# Binder mutations against an Austropuccinia psidii gag domain protein

The target is the retrotransposon gag domain-containing protein of Austropuccinia psidii MF-1, possibly just one domain of it.

Target sequence: MKVLEFFDGTQPFKVRSFIQSCQLIFHNDPENFSQDGKKVLYATSFLIGRAAKWIEPYLPNLTNQDPNYLLNSWKLFESQLLTLFGDPSEVRKAESELDSLRMKEGGNVLLYIA

Starting binder: MSSEVVKKIDELLEETAKKIKKAKKEKDPKGVRKAWREFLKELQEIVKDDSDENVQKAIKEAILIMIDALGL

The two are predicted to dock like this:
């Protein structure tokens, strides 16, 4: 059964289905996917085109232990996939809610300069 | 038909494992990364049109074996 398609980053509507397919694979094989590093590397194996170019700079440093390093966190990888290749309206919803709060406060944070 | 694709995947895996073993012995992390990237590129070319269940199984197992070979 085909579980995971190659993802090239050109069709935003496919990002969520790619992520969901990965999550199903991880759920059905927890012995192999107990660590986020394996999850992320497995998903990167199906990235081509634009998506492959995005991930390439991160692959050289497999020993990086920083929790903010892309290859160490499935949640960060998923979030960046959505941000870079996903549906702009979902990113915009979160930003719109934050911007609405900032507009009510007058935007003073943006005026502070060192 | 599908068994030929699986055989190509297995041959690619064996070839790549040799490159990774050599690069690790030489303490060459760039060589490991290069072998990994070449593996992925060639795997994509072998299987781009095939949705057979046996091929998908072989893809998954080859990728997992290669991730283990990376030494994470």
């Amino acid at each position: 059964m085909k579980v995971l398609e190659f993802f090239d980053g050109t069709q935003p509507f496919k990002v969520r289905s790619f992520i969901q397919s990965c999550q199903l694979i991880f759920h059905n094989d927890p012995e192999n996917f107990s660590q986020d590093g394996k999850k992320v590397l497995y998903a990167t194996s199906f990235l081509i085109g634009r998506a492959a170019k995005w991930i390439e700079p991160y692959l050289p440093n497999l020993t990086n232990q920083d929790p903010n390093y892309l290859l160490n966190s499935w949640k960060l990888f998923e979030s960046q996939l959505l941000t870079l290749f996903g549906d702009p309206s979902e990113v915009r919803k979160a930003e719109s809610e934050l911007d609405s709060l900032r507009m009510k406060e007058g935007g003073n944070v943006l005026l502070y300069i060192a | 038909m599908s068994s030929e694709v699986v055989k190509k995947i297995d041959e690619l895996l064996e070839e790549t494992a040799k490159k990774i073993k050599k690069a690790k012995k030489e303490k060459d992390p760039k060589g490991v990364r290069k072998a990994w990237r070449e593996f992925l590129k060639e795997l994509q070319e072998i299987v781009k049109d095939d949705s057979d269940e046996n091929v998908q199984k072989a893809i998954k197992e080859a990728i997992l074996i290669m991730i283990d070979a990376l030494g994470l």

Every structure and outcome here comes from prediction, and no affinity has been measured.

## The helical face around target Tyr42 and Ser45

I63F is predicted to impair binding. In helix 3 of the binder, Ile63 rests against target Tyr42, Ser45 and Phe46. The mutant cannot be placed with confidence, so crowding by the larger ring is only a possible explanation. The starting binder remains the parent sequence.

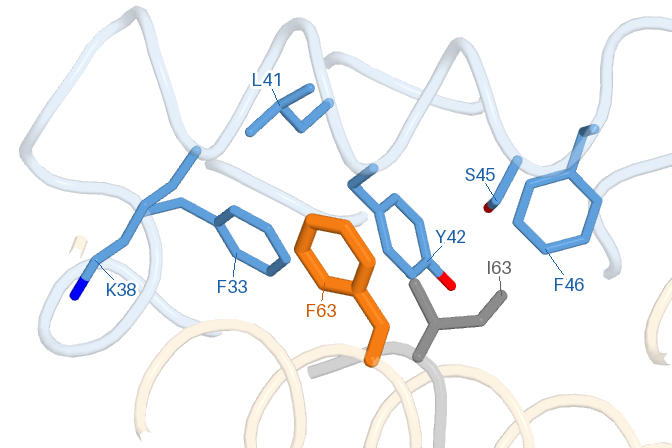
I63F near target Tyr42, Ser45 and Phe46, with the old side chain gray, the new one orange and target residues blue. Here and below, any dashes link polar atoms that lie close in one sampled model; some don't hold up in repeat predictions, and the text doesn't count them.

K48Q with E53P leaves predicted binding essentially unchanged. Binder position 48, in helix 2, has no lasting contact as either lysine or glutamine. Proline at the start of helix 3 gives up Glu53's contact with target Met1, which therefore seems dispensable. Neither mutation is kept.

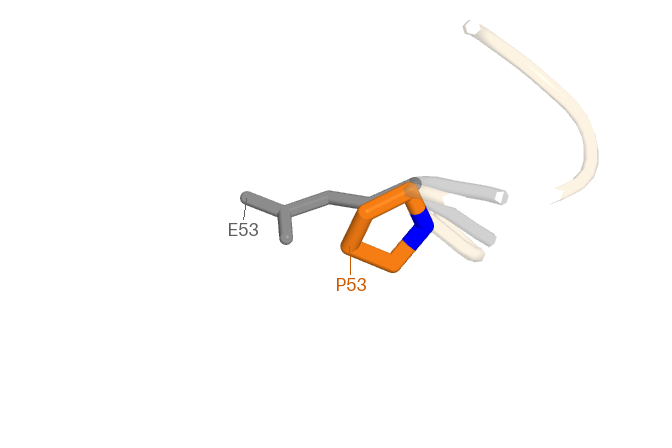
E53P, with the old binder overlaid on the new pose and no target residue close enough to show.

The calculation favors the combination R33I, V47G, I59H and L64F. In helix 2, Ile33 lies against target Pro60 and Leu62, whereas arginine met Leu59 and Pro60. Gly47 only grazes target Phe6, which valine packed against.

In helix 3, His59 keeps isoleucine's contact with target Phe46, adds Phe6 and Ser45, and hydrogen-bonds to that serine. A polar ring plausibly suits this mixture of aromatic and hydroxyl groups. Phe64 retains leucine's contacts with target Asn32 and Phe33 and extends to Lys38. Elsewhere, binder Gln56 gains a hydrogen bond to the target's Leu4 backbone, while binder Asp68 loses its salt bridge to target Lys38. No single mutation can take the credit, and all four enter the parent sequence.

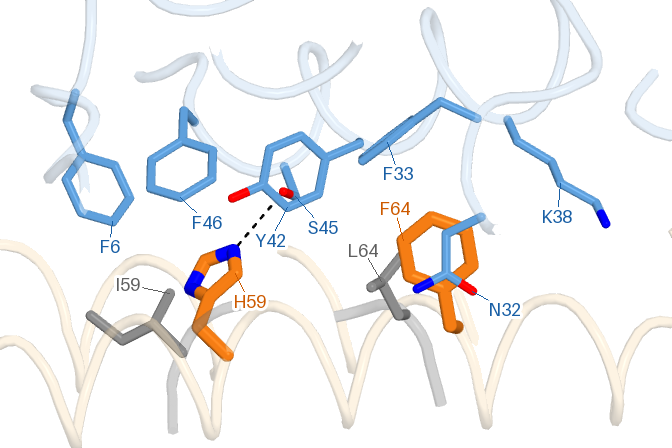
L64F and I59H with target Phe6, Asn32, Phe33, Lys38, Ser45 and Phe46.

## Target Phe6, Glu56 and the flanking surfaces

Q44R with S51N is predicted to improve binding, and both are carried forward. In helix 2, Gln44 already touches target Phe6 and Ile48 and hydrogen-bonds to the backbone of Thr44, Ser45 and Leu47. Arginine lets go of target Ser45 but keeps the rest and adds packing against Leu47. Its long stem and hydrogen-donating tip may suit a site where nonpolar side chains border exposed backbone. In the binder's loop, Asn51 settles against target Val3, which serine only brushed, so either mutation could be responsible.

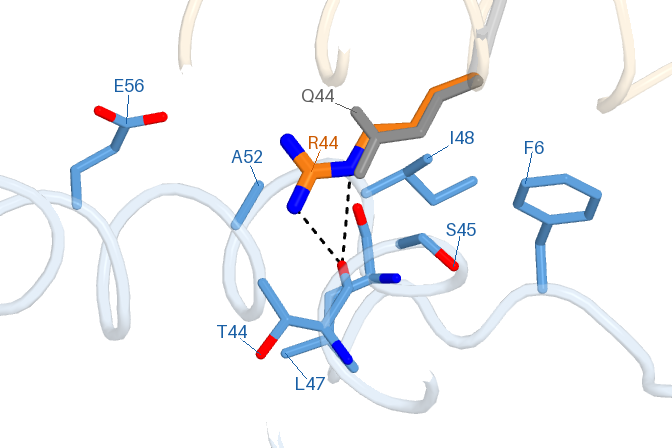
Q44R with target Phe6, Thr44, Ser45, Leu47, Ile48 and Glu56.

R37E with Q56E is expected to hurt badly. In helix 2, Arg37's salt bridge to target Glu56 gives way to two neighboring negative charges. In helix 3, glutamate loses Gln56's packing on target Val3 and Phe46 and its hydrogen bond to the Leu4 backbone, and merely skims Lys2. The pose shifts. Charge repulsion and the loss of glutamine's hydrogen donor are both plausible causes.

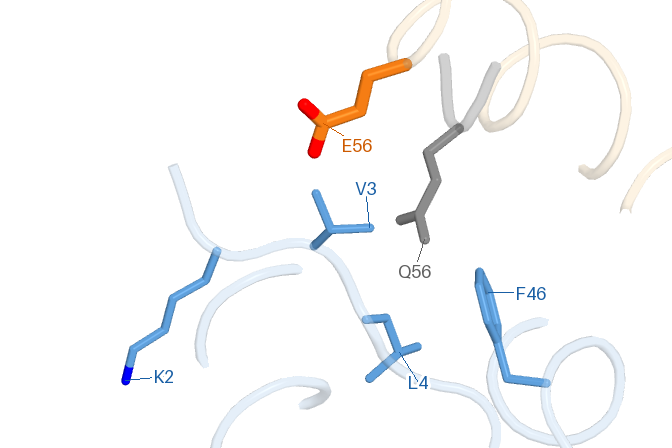
Q56E with target Lys2, Val3, Leu4 and Phe46.

F64Y with L70Y is computed to be strongly unfavorable. In the parent sequence, Phe64 covers target Asn32, Phe33 and Lys38, and Leu70, near the end of helix 3, meets target Leu62. The added hydroxyls or bulk may fit poorly, but the mutant has no reliable pose to examine.

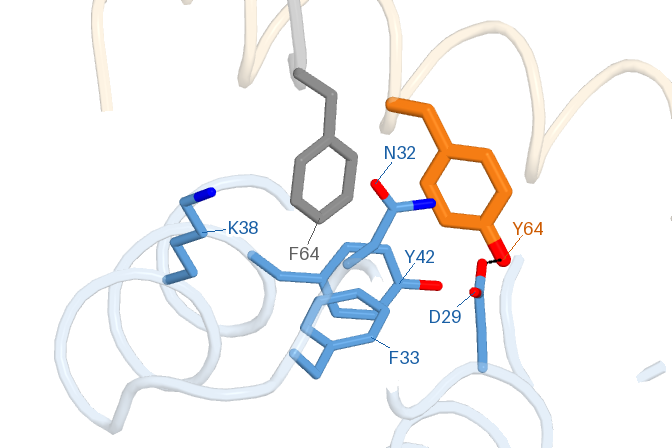
F64Y with target Asn32, Phe33, Lys38 and Tyr42.

The calculation heavily disfavors R37F with R44F, and the binder's placement becomes uncertain. Phenylalanine can reproduce neither Arg37's salt bridge to target Glu56 nor Arg44's hydrogen bonds to the target's Thr44 and Leu47 backbone. This suggests that nonpolar bulk cannot replace both polar anchors.

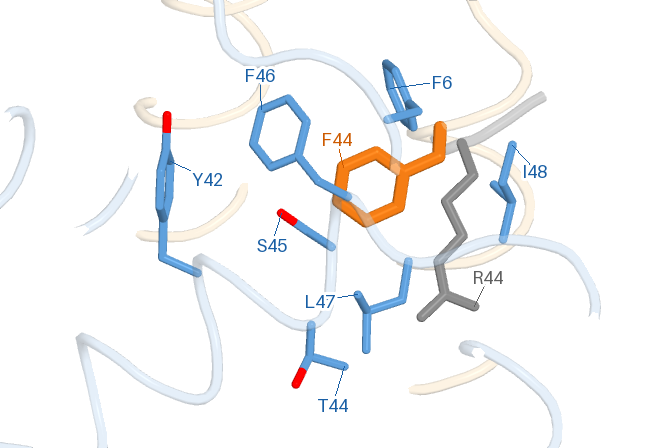
R44F overlaid on the earlier pose, with target Phe6, Thr44, Leu47 and Ile48.

D52T makes no appreciable predicted difference and is not adopted. Asp52, in the binder's loop, has no persistent contact, and threonine only just reaches target Val3.

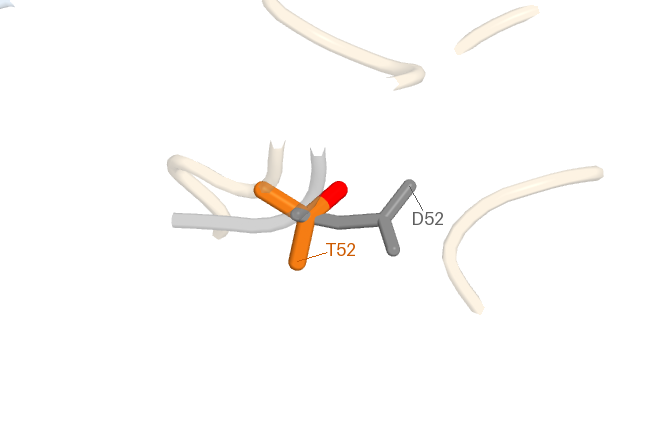
D52T, with no target residue near enough to draw.

R44Q with K60F is predicted to impair binding severely. Binder Gln44 keeps only target Phe6, losing arginine's backbone hydrogen bonds and its packing on Leu47 and Ile48. In helix 3, Lys60 forms a salt bridge with target Asp29 and lies along Phe33 and Tyr42. Phenylalanine touches target Tyr42 and Met1 but cannot pair with the acid. Binder Gln56 also loses its backbone hydrogen bond. Since glutamine served at position 44 in earlier designs, the missing lysine may matter considerably, though it is not tested alone.

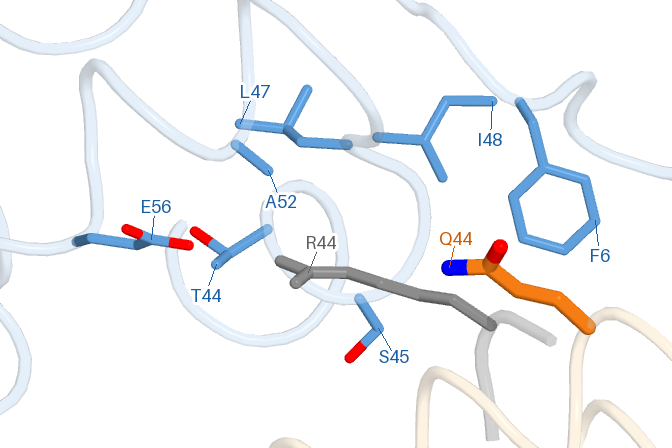
R44Q with target Phe6, Thr44, Leu47, Ile48 and Glu56.

## The binder's loop and neighboring helices

D50Q is expected to help, and it joins the parent sequence. Neither aspartate nor glutamine at this loop position holds a contact with the target, so direct contacts do not explain the gain. Removing a negative charge might alter the loop's shape or electrostatics.

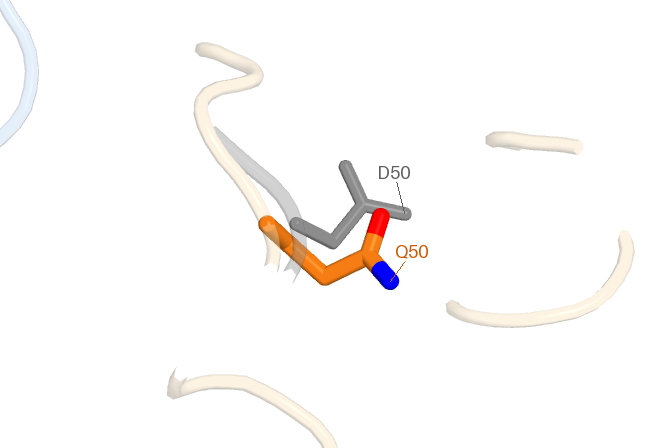
D50Q, with no target residue within drawing distance.

I63F, now in the updated parent sequence, is computed to be highly unfavorable. Isoleucine sits on target Tyr42 and Ser45, while the ring leaves Ser45 and reaches toward Lys38 and Leu41. Binder Lys48 and His59 both lose target Phe6, and binder Arg44 loses target Leu47. The larger side chain appears to disturb packing well beyond its own site.

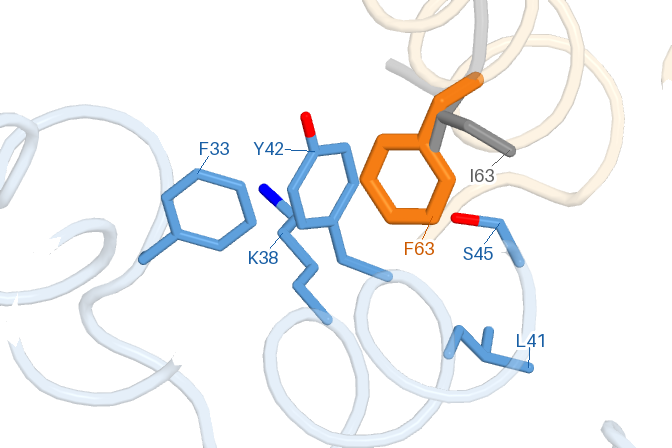
I63F with target Lys38, Leu41, Tyr42 and Ser45.

The calculation disfavors K48H. Binder Lys48 rests on target Phe6 in this parent sequence, and histidine keeps that contact while adding target Ile48. The extra packing does not account for the decline, which may instead reflect the loss of lysine's charge or flexibility.

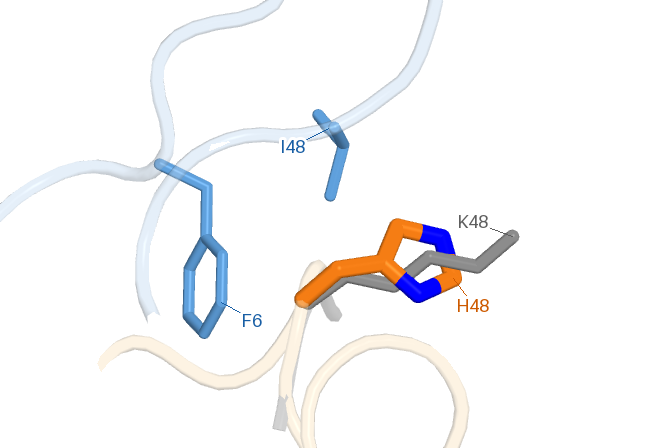
K48H with target Phe6 and Ile48.

I67L is computed to be about neutral and is left out. In helix 3, Ile67 touches target Lys38 and Leu41, whereas leucine keeps only Lys38. Binder Arg44 also loses its packing on target Leu47. Position 67 seems to tolerate a similarly sized aliphatic side chain.

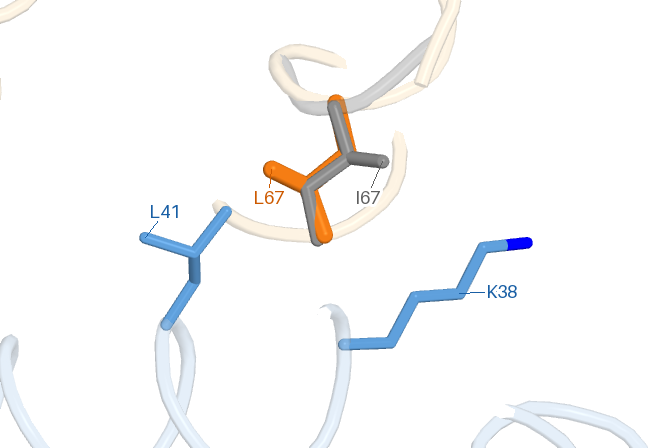
I67L with target Lys38 and Leu41.

K48Q with I63F is expected to hurt. Binder Gln48 loses target Phe6, and Phe63 again leaves target Ser45, this time lying against Phe33, Leu41 and Tyr42. The pose moves, pulling binder Ile33, Trp36 and Leu40 off target Pro60, Leu62 and Leu59, respectively. This fits the idea that the ring is too large, although both mutations may contribute.

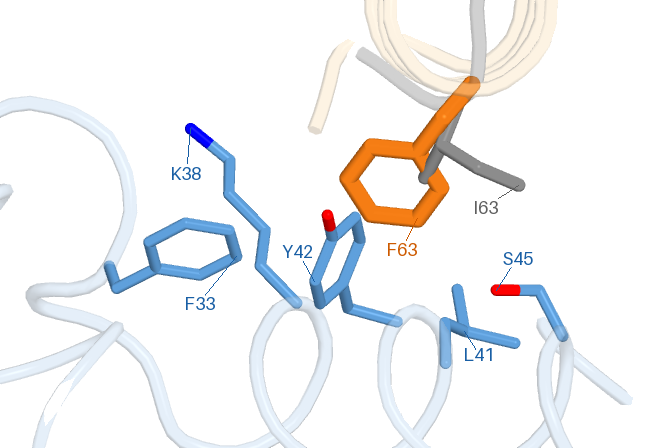
I63F with target Phe33, Leu41, Tyr42 and Ser45.

## The target's N-terminal segment

E38Q with Q56A is predicted to impair binding. Binder position 38, in helix 2, makes no stable contact before or after. Gln56 packs against target Val3, Leu4 and Phe46 and hydrogen-bonds to the Leu4 backbone, while alanine retains only Val3. A salt bridge that binder Arg44 makes to target Glu56 in this parent sequence also disappears. Shortening position 56 is the likelier cause, though this is not isolated.

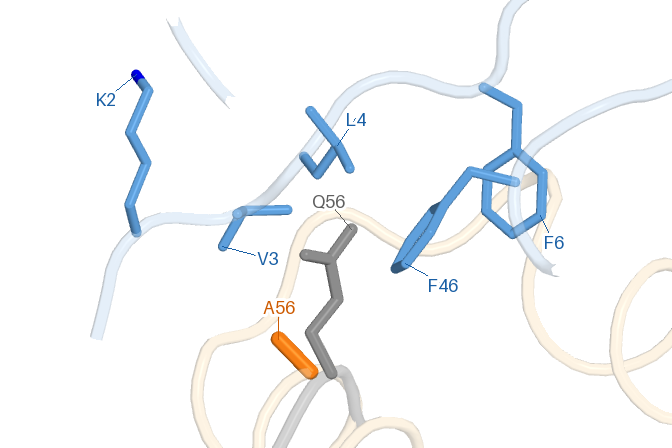
Q56A with target Val3, Leu4, Phe6 and Phe46.

D52S is computed to be unfavorable. Both aspartate and serine make only glancing contact with target Val3. Neighboring binder Asn51 actually gains packing on target Val3 and Phe6 and a hydrogen bond to the Leu4 backbone, so the contacts leave this result unexplained.

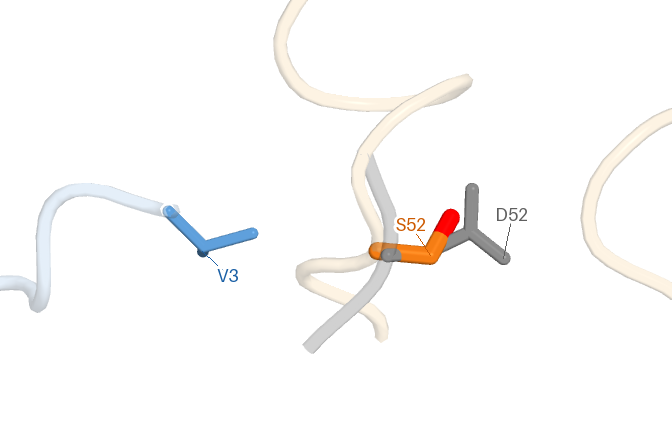
D52S beside target Val3.

K48Q with V55T is disfavored by the calculation. Binder Gln48 keeps target Phe6 and adds Ile48, and binder Asn51 again reaches target Phe6 and the Leu4 backbone. Position 55, in helix 3, stays off the target with either residue. The contacts reveal no cause, though lysine's lost charge or threonine's added polarity could be involved.

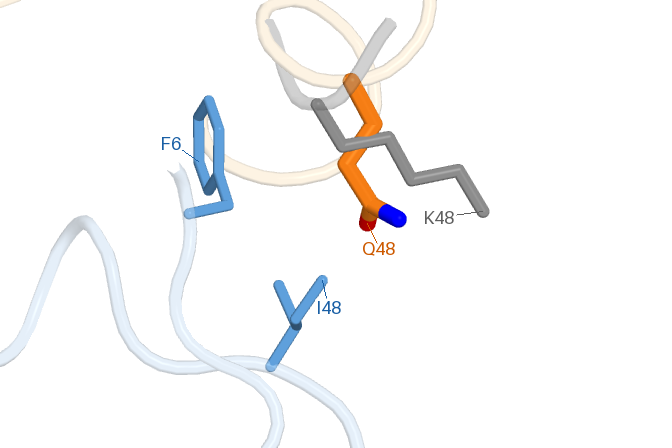
K48Q with target Phe6 and Ile48.

K48N is expected to hurt a great deal. The shorter asparagine loses target Phe6 and scarcely meets Val3. The binder shifts, with Trp36 leaving target Leu62, Leu40 leaving target Leu59, and Arg44 losing its hydrogen bond to the target's Thr44 backbone. Lysine's reach and charge may help hold helix 2 in position.

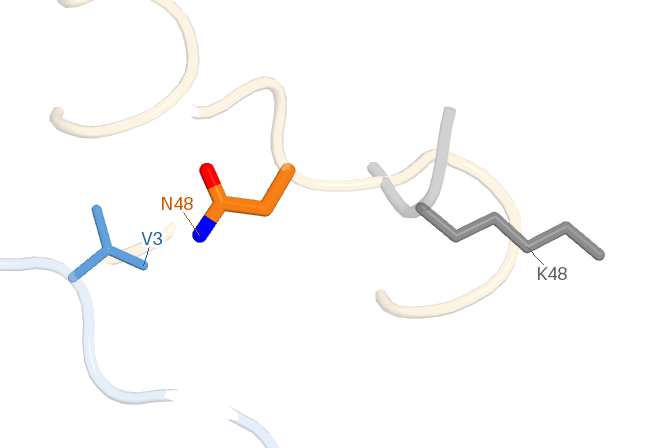
K48N near target Val3, with the old binder overlaid on the new pose.

K48R with Q56M is predicted to impair binding sharply. Arginine preserves the charge at binder position 48 but only brushes target Phe6 and Ile48. Methionine matches Gln56's packing on target Val3, Leu4 and Phe46 yet cannot supply its hydrogen bond. Either loss could explain the outcome, and the parent sequence stays as it is.

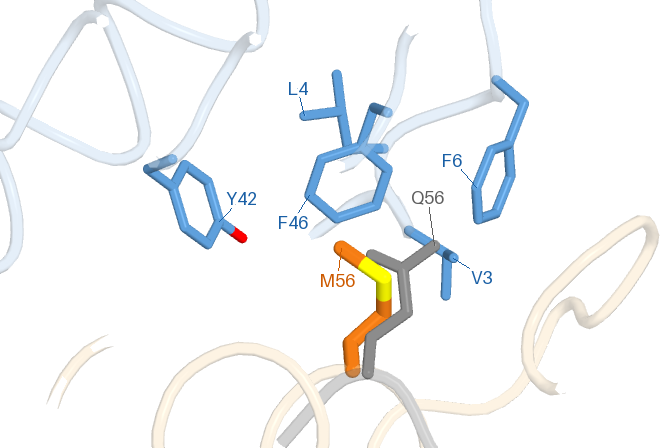
Q56M with target Val3, Leu4, Phe6 and Phe46.

## What the target asks of a binder

The best design carries R33I, Q44R, V47G, D50Q, S51N, I59H and L64F. It is predicted to bind far better than the starting binder, with a confidently modelled interface.

Final binder: MSSEVVKKIDELLEETAKKIKKAKKEKDPKGVIKAWREFLKELREIGKDQNDENVQKAHKEAIFIMIDALGL

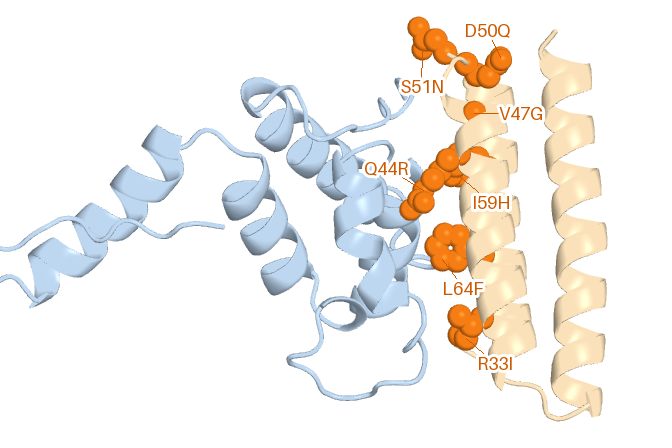
The whole final complex, with the target pale blue, the binder pale orange and side chains that differ from the start as orange spheres.

The predictions favor polar side chains that also pack. In helix 2, Arg44 bonds to the target's Thr44 and Leu47 backbone and joins Arg37 in pairing with target Glu56, while Lys48 lies on target Phe6. In helix 3, Gln56 bonds to the target's Leu4 backbone, His59 to target Ser45, and Lys60 pairs with target Asp29. Support for most of these comes from combined mutations, whereas Lys48 and the uncharged loop residue Gln50 are backed by single ones.

Nonpolar packing completes the modelled interface. Binder Ile33, Trp36, Leu40, Leu70 and Leu72 cover the patch formed by target Leu41, Leu59, Pro60 and Leu62. Binder Ile63 fits against target Tyr42 and Ser45, Phe64 lies on target Phe33, and position 67 accepts isoleucine or leucine.

The calculations argue against phenylalanine at binder position 63, histidine or asparagine at 48, serine at 52, and tyrosines at 64 and 70 together. They also disfavor mutants that put an acid beside target Glu56 or strip the polar groups from binder positions 37, 44, 56 or 60.